# Changing a minibinder against RecX

An arginine in a loop of the regulatory protein RecX from Spiribacter stood out at the modelled binding site, surrounded by acidic and nonpolar side chains of a 92-residue minibinder.

Target sequence: MNLPKPTPEYEEVRERCLGLLARREHSRRELLRKLKQRGFDDAEIAHQVLDDLEEQGLLSEARFVESFVRTRIESGHGPLKIRAALQERGIGSAVASQALDDDRSIWRERCRQTWYKRFGTAPEDRNEIARHTRFLASRGFESEDIRAVLQEVTKASRHD

Starting binder: MEVERALRRLLRKYRDDGAMGALNRFRYAVMNDPDFAERQGISEEDAALLRSLFLDDDDDDDDETRRRKAELNALLAREIRAFERGDDALAA

In silico complex, binder last:
């Protein structure tokens, strides 16, 4: 049984967390980092607040992961980059893998859309192919999908 | 305030999703529906501040912008607290 501890510091930390959550979903690690940046150094109070917020449904790893993945896909990010970003934010490997477990054809289409938005015109020589490849790799798309997309758009350009 | 009214409407409409679920729908509408703010009577200035707030990027904000975003953020947090305390008043 958890007894509330409504100290002034507890209430201040809780209020800060609500303000952060009002802006977007957060992971536990993100909230701890931001609290530390604001000078809230008492780890026991911070964890008590976060435990209470999770129990109340205001903090949720599942909602954070869903929202984060969706937003990063919409911004043109691939699965390798999204996985690394989730892990940096304290999400375990199994949870990250499950959240990114879409069919390869879906990830290839996302790669194609990211390519189209950034370039839209087929690479015309080996230097441009390398440049397009580096960009898509930096966005975290897998090598197989990048190669397939660039082969497809290059072939389409030669038959127009 | 029109932001407060708009948020309360979504909190009521999406009560079964909880405060954060309803807030997520509000954020999505502000960010992705170009007519949402006008339909809610939210000024373009406040809509722009909300979009900046939800992008979670304050690096270039001057002191006035930071103050106004803090006021909007506190309003959002207050509505979350009110929802969690007084759910019966928000029932559809």
């Amino acid at each position: 049984m958890n007894l509330p501890k409504p100290t002034p510091e507890y209430e201040e930390v809780r209020e800060r967390c609500l303000g952060l959550l009002a802006r977007r979903e957060h992971s536990r690690r993100e909230l701890l980092r931001k609290l530390k940046q604001r000078g809230f150094d008492d780890a026991e109070i911070a964890h008590q607040v976060l435990d209470d917020l999770e129990e109340q449904g205001l903090l949720s790893e599942a909602r954070f992961v869903e929202s984060f993945v969706r937003t990063r896909i919409e911004s043109g990010h691939g699965p390798l980059k999204i996985r690394a970003a989730l892990q940096e934010r304290g999400i375990g490997s199994a949870v990250a893998s499950q959240a990114l477990d879409d069919d390869r054809s879906i990830w290839r289409e996302r790669c194609r859309q990211t390519w189209y938005k950034r370039f839209g015109t087929a690479p015309e020589d080996r230097n441009e192919i390398a440049r397009h490849t580096r960009f898509l790799a930096s966005r975290g798309f897998e090598s197989e999908d990048i190669r397939a997309v660039l082969q497809e758009v290059t072939k389409a350009s030669r038959h127009d | 305030m029109e932001v407060e009214r708009a948020l309360r409407r979504l909190l009521r409409k999406y009560r079964d999703d909880g405060a954060m679920g309803a807030l997520n729908r509000f954020r999505y509408a502000v960010m992705n529906d170009p007519d949402f703010a006008e339909r809610q009577g939210i000024s373009e200035e406040d809509a722009a501040l909300l979009r900046s707030l939800f992008l979670d990027d304050d690096d270039d904000d001057d002191d006035e912008t930071r103050r106004r975003k803090a006021e909007l953020n506190a309003l959002l947090a207050r509505e979350i607290r009110a929802f969690e305390r007084g759910d019966d008043a928000l029932a559809a």

Beside this arginine, Arg23, the target presented a nonpolar patch formed by Leu18, Leu21, Ala22 and Leu58. All structures and binding effects described here came from computation rather than measurement. Each step was compared with the parent sequence, the best design up to that point.

## Step 1: Tyrosine 28 to aspartate, aspartate 88 to proline

Neither Tyr28, in the binder's second helix, nor Asp88, in a loop, touched the target steadily. Together, the changes favored predicted binding and were carried forward. The new residues made no lasting contacts either, so the interface did not explain the gain.

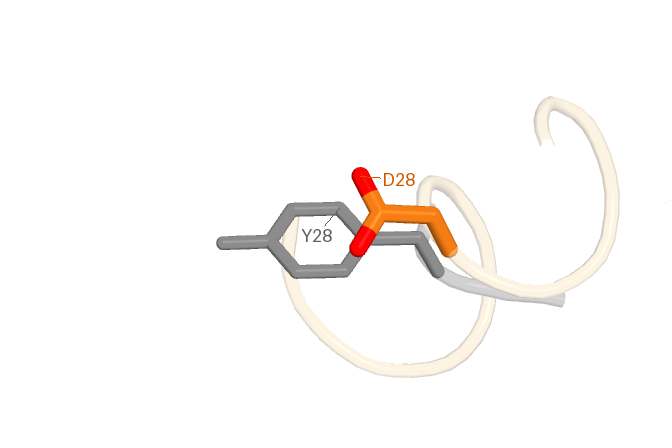
Tyrosine 28 to aspartate, with the old side chain gray and the new orange; target residues, otherwise blue, were too distant to draw. Dashes in these pictures mark polar contacts in a single prediction; a bond that most other predictions lack is treated as absent in the text.

## Step 2: Aspartate 58 to glutamate, isoleucine 80 to phenylalanine

Binder loop residue Asp58 formed a salt bridge with target Arg23, while Ile80, in helix 5, lay against target Ala22 and Leu58. The variant showed greatly reduced predicted binding and was discarded. Glu58 kept the bridge, but Phe80 traded Ala22 for target Leu18, and binder Leu53 lost its backbone hydrogen bond to Arg23. Either larger side chain may have shifted the fit.

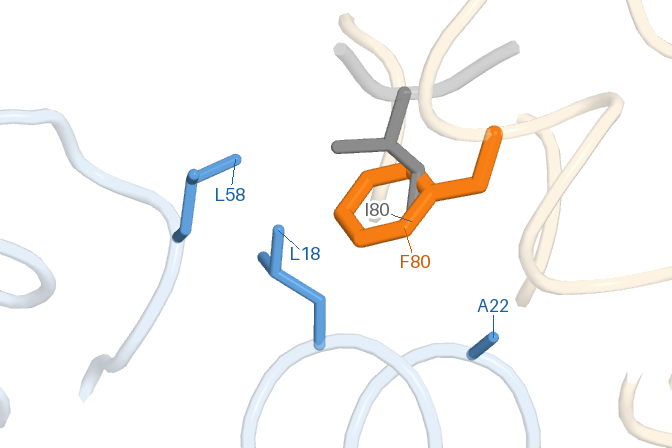
Isoleucine 80 to phenylalanine, with target Leu18, Ala22 and Leu58.

## Step 3: Alanine 77 to valine, glutamate 84 to asparagine

In binder helix 5, Ala77 touched target Leu18 and Glu84 touched target Leu58. Our model estimated that the changes boosted binding, and both entered the parent sequence. Those contacts persisted, while binder Arg81 gained a salt bridge to target Glu11 and approached target Arg14. Valine may have covered Leu18 more fully, and neutral asparagine may have suited Leu58 better than an acid.

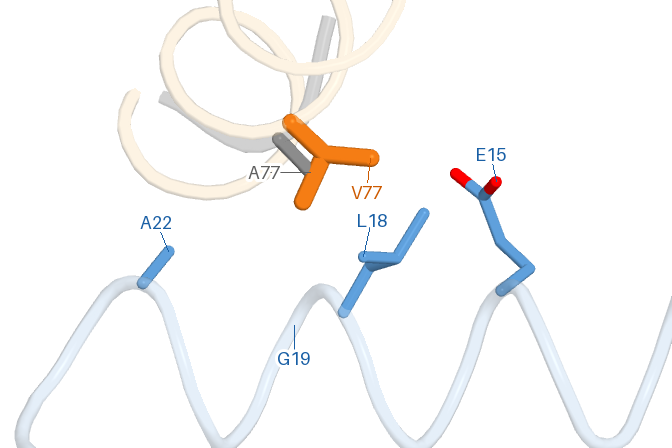
Alanine 77 to valine, with target Glu15, Leu18, Gly19 and Ala22.

## Step 4: Aspartate 56 to glycine, arginine 81 to glutamate

Binder loop residue Asp56 formed salt bridges with target Arg23, Arg24 and Lys34, as Arg81 did with target Glu11 and Glu15. The changes had a roughly neutral influence on predicted binding and were not kept. Gly56 lost its bridges, whereas Glu81 paired with target Arg14 despite lying near Glu15. This mixed-charge surface apparently offered a partner for either charge.

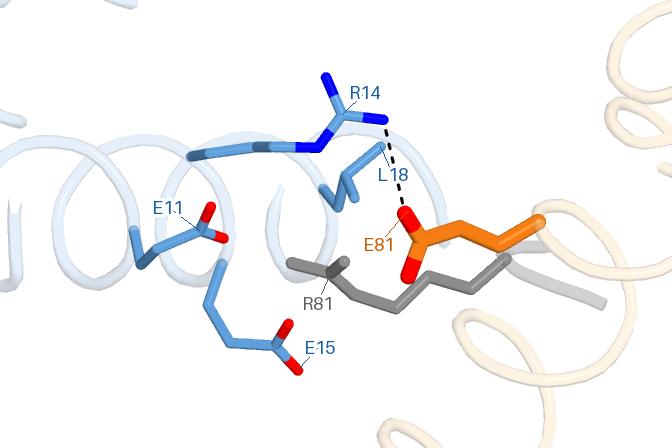
Arginine 81 to glutamate, with target Glu11, Arg14, Glu15 and Leu18.

## Step 5: Phenylalanine 54 to glutamine, valine 77 to tyrosine

Phe54, in binder helix 4, rested against target Arg23, and Val77 against target Leu18. The variant showed sharply reduced predicted binding and was dropped. It could not be placed reliably on the target. Tyrosine may have been too bulky, although removing the aromatic ring beside Arg23 could also have mattered.

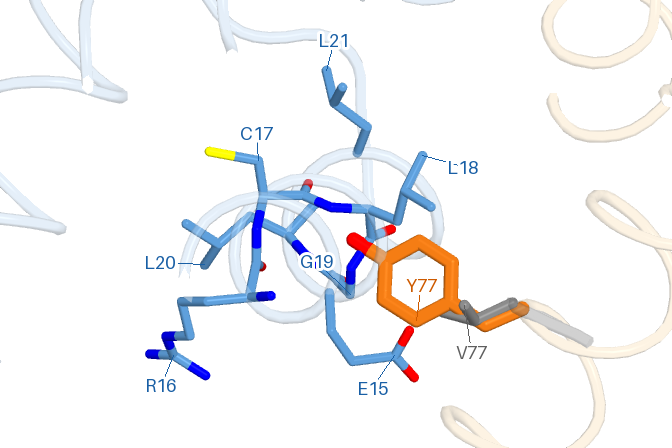
Valine 77 to tyrosine, overlaid on the parent's pose near target Glu15, Leu18 and Gly19.

## Step 6: Leucine 76 to aspartate, arginine 81 to lysine

In binder helix 5, Leu76 covered target Ala22, and Arg81 reached target Glu11, Glu15 and Leu18. Our model estimated that the changes greatly diminished binding, so the parent sequence stood. Asp76 only grazed Ala22, and Lys81 retained just the Glu15 bridge. Placing a carboxylate against nonpolar surface strips away water without compensation, which probably added to the cost of the lost packing.

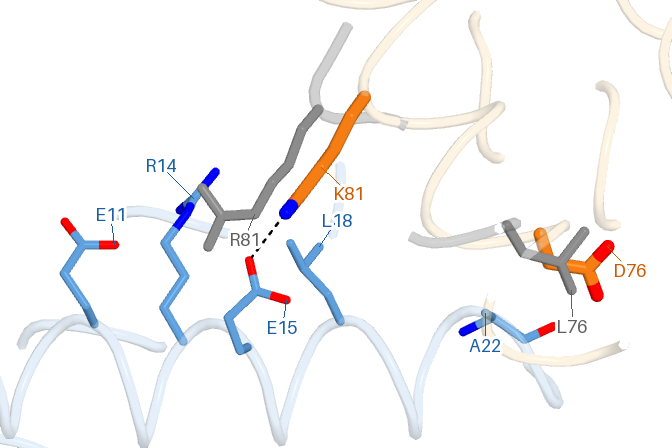
Leucine 76 to aspartate and arginine 81 to lysine, with target Glu11, Glu15, Leu18 and Ala22.

## Step 7: Glutamate 2 to alanine, arginine 81 to glutamate

Glu2, in binder helix 1, had no steady target partner, while Arg81 paired with target Glu11 and Glu15. The changes had little influence on predicted binding and were not adopted. Ala2 made no contact, and Glu81 again met target Arg14 and Leu18, supporting the inference that this position tolerated either charge.

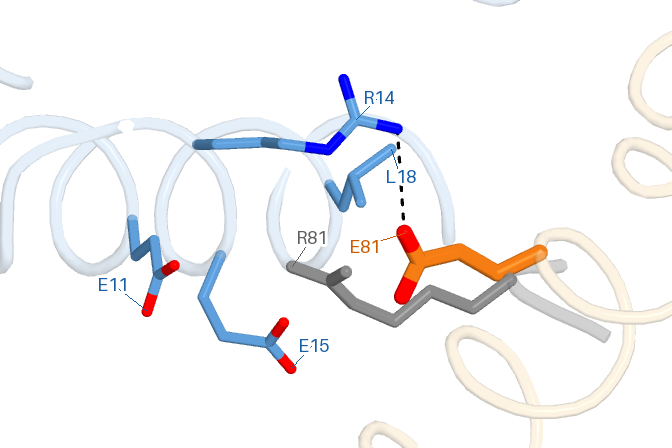
Arginine 81 to glutamate, beside target Glu11, Arg14, Glu15 and Leu18.

## Step 8: Leucine 23 to methionine, aspartate 28 to asparagine

In binder helix 2, Leu23 sat against target Ala22, and Asp28 brushed target Arg70. The variant showed essentially unchanged predicted binding and was set aside. Met23 scarcely reached Ala22, and Asn28 had no steady partner, suggesting that neither original contact was decisive.

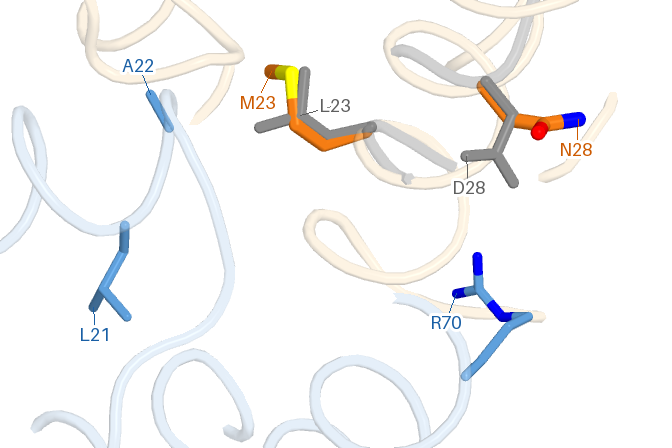
Leucine 23 to methionine and aspartate 28 to asparagine, with target Leu21, Ala22 and Arg70.

## Step 9: Valine 77 to alanine, asparagine 84 to arginine

Binder Val77 and Asn84 contacted target Leu18 and Leu58, respectively. Our model estimated that the changes diminished binding, and neither was kept. Both contacts survived and Arg84 also reached target Gln56, but binder Arg81 left Leu18. Thinner coverage of that leucine was a plausible cause.

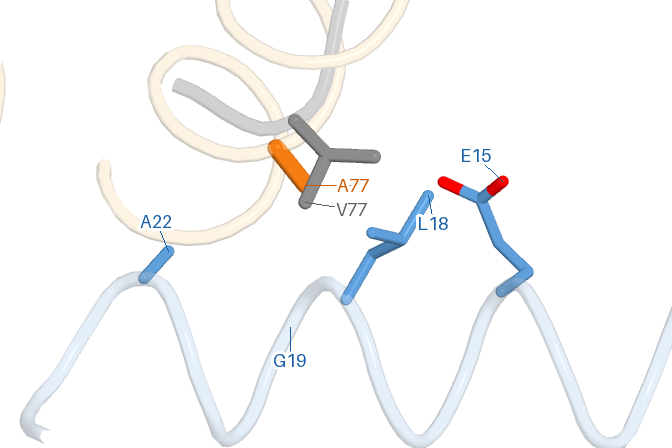
Valine 77 to alanine, with target Glu15, Leu18, Gly19 and Ala22.

## Step 10: Arginine 27 to alanine, aspartate 57 to asparagine

Arg27, in binder helix 2, hydrogen-bonded to the target backbone at Leu21 and Ala22 and lay along Arg23 and Arg24; binder loop residue Asp57 skimmed Arg23. The changes were about neutral for predicted binding and were not retained. Asn57 still skimmed Arg23, but Ala27 lost contact. Arginine's hydrogen bonds may only have repaid the cost of dehydrating and immobilizing it.

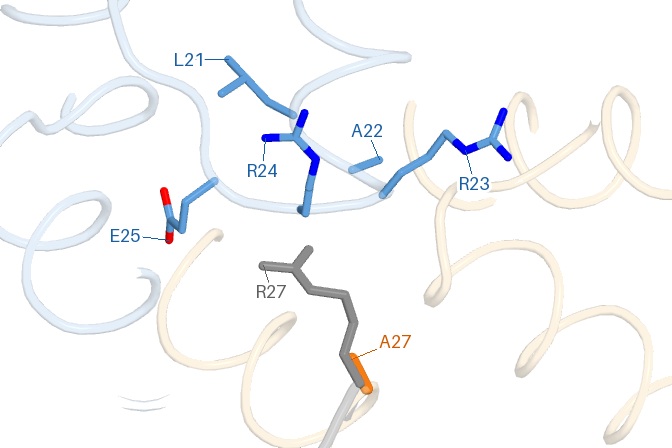
Arginine 27 to alanine, with target Leu21 through Glu25.

## Step 11: Asparagine 24 to valine, valine 77 to alanine

Asn24, in binder helix 2, hydrogen-bonded to target Glu25, while Val77 covered target Leu18. The variant showed much weaker predicted binding and was discarded. No dependable bound arrangement emerged. A valine side chain cannot donate a hydrogen bond, a likely penalty, though the smaller Ala77 may have contributed.

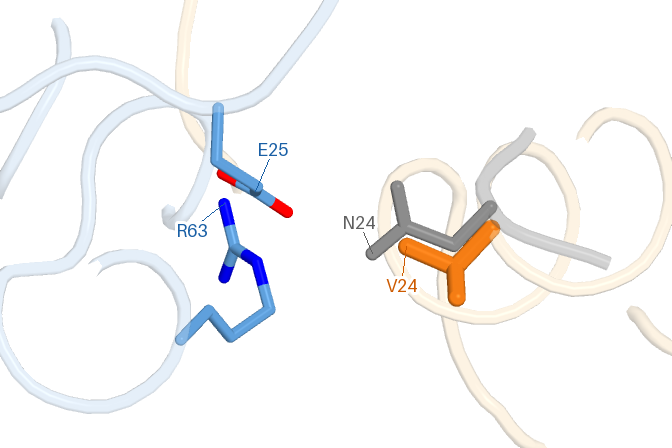
Asparagine 24 to valine, overlaid on the parent's pose near target Glu25 and Arg63.

## Step 12: Leucine 23 to methionine, leucine 53 to threonine

Binder Leu23 touched target Ala22, while Leu53, in helix 4, held target Arg23 through packing and a backbone hydrogen bond. Our model estimated that the changes diminished binding, and they were dropped. Met23 made only slight contact, and Thr53 preserved leucine's interactions. Because Met23 had been tolerated in step 8, the smaller, polar threonine was the likelier cause, although its contacts did not show why.

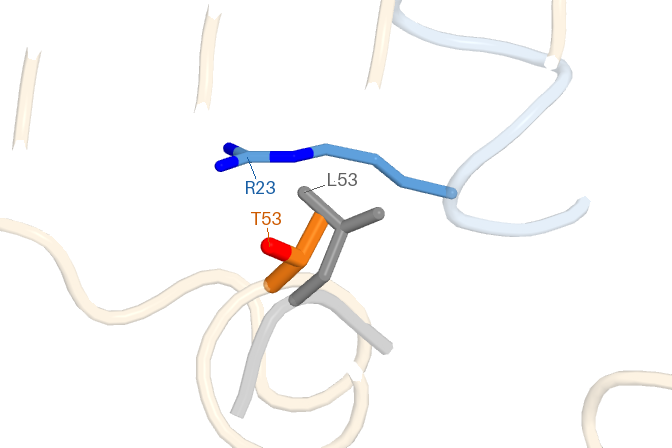
Leucine 53 to threonine, with target Arg23.

## Step 13: Asparagine 24 to aspartate, lysine 69 to histidine

Binder Asn24 bonded to target Glu25, and Lys69, in helix 5, lay near the similarly charged target Arg23. The changes strongly disfavored predicted binding and were rejected. Asp24 lost the bond and merely brushed target Arg70, while His69 grazed Arg23. Salt bridges from binder Asp56 to target Arg24 and Lys34, and from binder Asp58 to Arg23, also disappeared. Repulsion between Asp24 and Glu25 may have unsettled the interface.

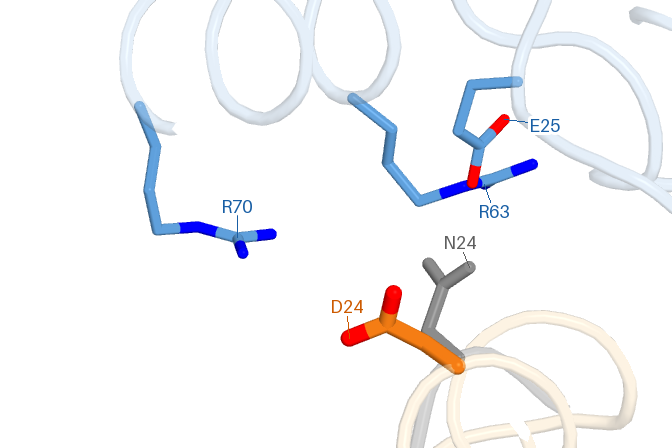
Asparagine 24 to aspartate, with target Glu25, Arg63 and Arg70.

## Step 14: Methionine 20 to phenylalanine, asparagine 84 to leucine

Met20, in binder helix 2, nestled among target Leu21, Leu58 and Arg63, and Asn84 adjoined Leu58. The variant showed reduced predicted binding and was not kept. Leu84 stayed on Leu58, but Phe20 exchanged Arg63 for target Ala22, which binder Ile80 no longer touched. A rigid ring perhaps fitted less well than flexible methionine.

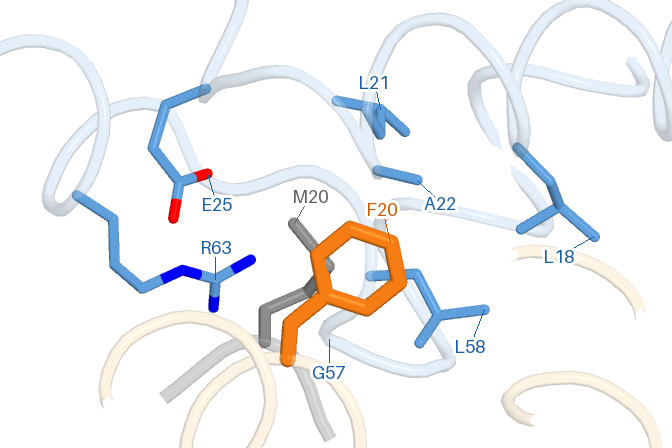
Methionine 20 to phenylalanine, with target Leu21, Ala22, Leu58 and Arg63.

## Step 15: Arginine 27 to tryptophan, valine 77 to isoleucine

Binder Arg27 ran along target Leu21 through Arg24, and Val77 met target Leu18. Our model estimated that the changes severely diminished binding, so the parent sequence remained. Trp27 contacted only Ala22 and Arg23 of that stretch. Ile77 extended to target Gly19, whose backbone lost its hydrogen bond with binder Asn73. Since removing Arg27 had been tolerated, added bulk at either position seemed responsible.

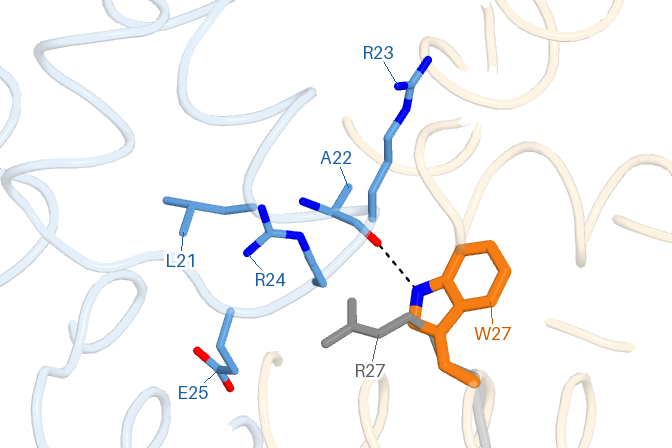
Arginine 27 to tryptophan, with target Leu21 through Glu25.

## Step 16: Leucine 53 to isoleucine, asparagine 73 to aspartate

The backbone of binder Leu53 hydrogen-bonded to target Arg23, and Asn73, in helix 5, to the backbone of target Gly19. The changes disfavored predicted binding and were discarded. Both bonds vanished, although Ile53 still touched Arg23 and Asp73 formed a salt bridge with it. Aspartate lacks asparagine's donor group, and the new charge pair apparently fell short of covering the losses.

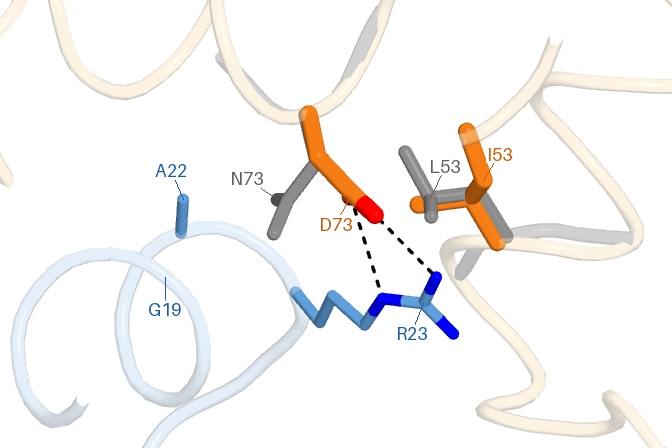
Leucine 53 to isoleucine and asparagine 73 to aspartate, with target Gly19, Ala22 and Arg23.

## Step 17: Asparagine 24 to tyrosine, arginine 27 to aspartate

Binder Asn24 and Arg27 together engaged the target from Leu21 to Glu25. The variant showed far poorer predicted binding and was dropped. Its position on the target was uncertain. Tyrosine may have crowded Glu25, and aspartate may have repelled it.

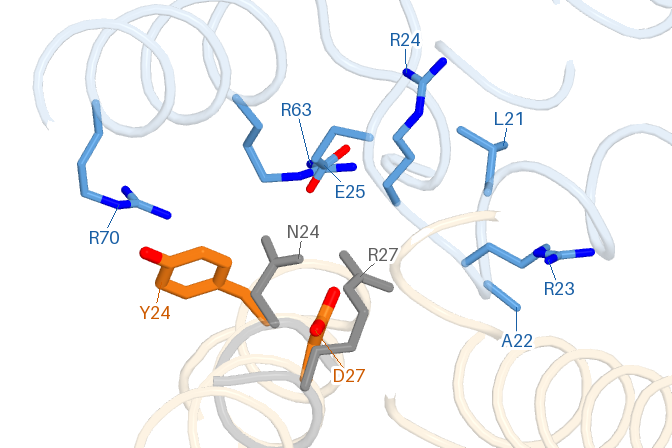
Asparagine 24 to tyrosine and arginine 27 to aspartate, overlaid on the parent's pose near target Leu21 through Glu25.

## Step 18: Asparagine 73 to phenylalanine, valine 77 to alanine

Binder Asn73 bonded to target Gly19, and Val77 lay on target Leu18. Our model estimated that the changes greatly diminished binding, and neither was adopted. No trustworthy complex was obtained. Phenylalanine could not replace the amide's hydrogen bond and probably lacked room, while Ala77 may have loosened the packing.

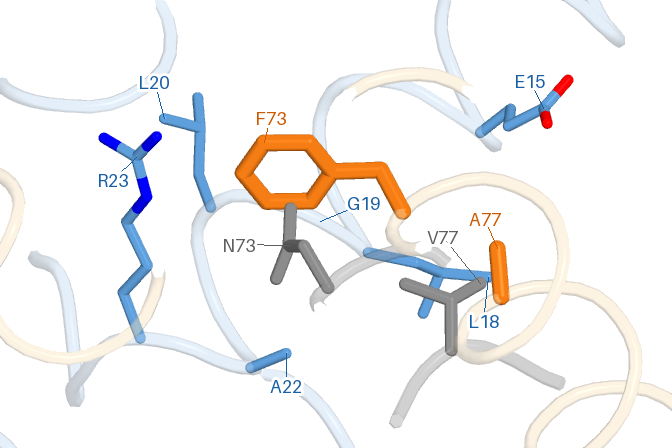
Asparagine 73 to phenylalanine and valine 77 to alanine, overlaid on the parent's pose near target Leu18, Gly19 and Arg23.

## The resulting design

The best design overall came from step 3 and carried Asp28, Val77, Asn84 and Pro88.

Final binder: MEVERALRRLLRKYRDDGAMGALNRFRDAVMNDPDFAERQGISEEDAALLRSLFLDDDDDDDDETRRRKAELNALLVREIRAFNRGDPALAA

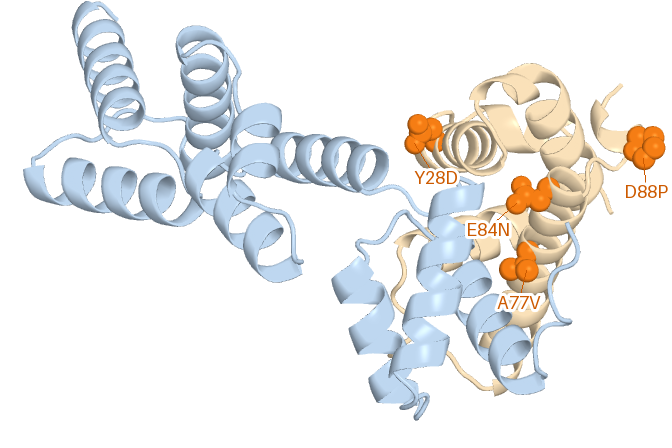
The final complex, with the target pale blue, the binder pale orange and side chains that differ from the start as orange spheres.

The predictions favored covering the target's nonpolar patch with moderately sized side chains: binder Met20, Leu76, Val77 and Ile80. They also favored small, neutral hydrogen-bond donors at binder positions 24 and 73, facing target Glu25 and Gly19. Around target Arg23, the preferred binder kept nonpolar Leu53 and Phe54 and acidic Asp58. Binder Arg27 and Asp56 appeared dispensable despite their extensive contacts, and position 81 accepted arginine or glutamate.

Because the changes came in pairs, these individual roles remained inferences. Taken together, the predictions favored avoiding new aromatic bulk at binder positions 20, 24, 27, 73, 77 and 80, acids at 24, 73 and 76, and beta-branched residues at 53.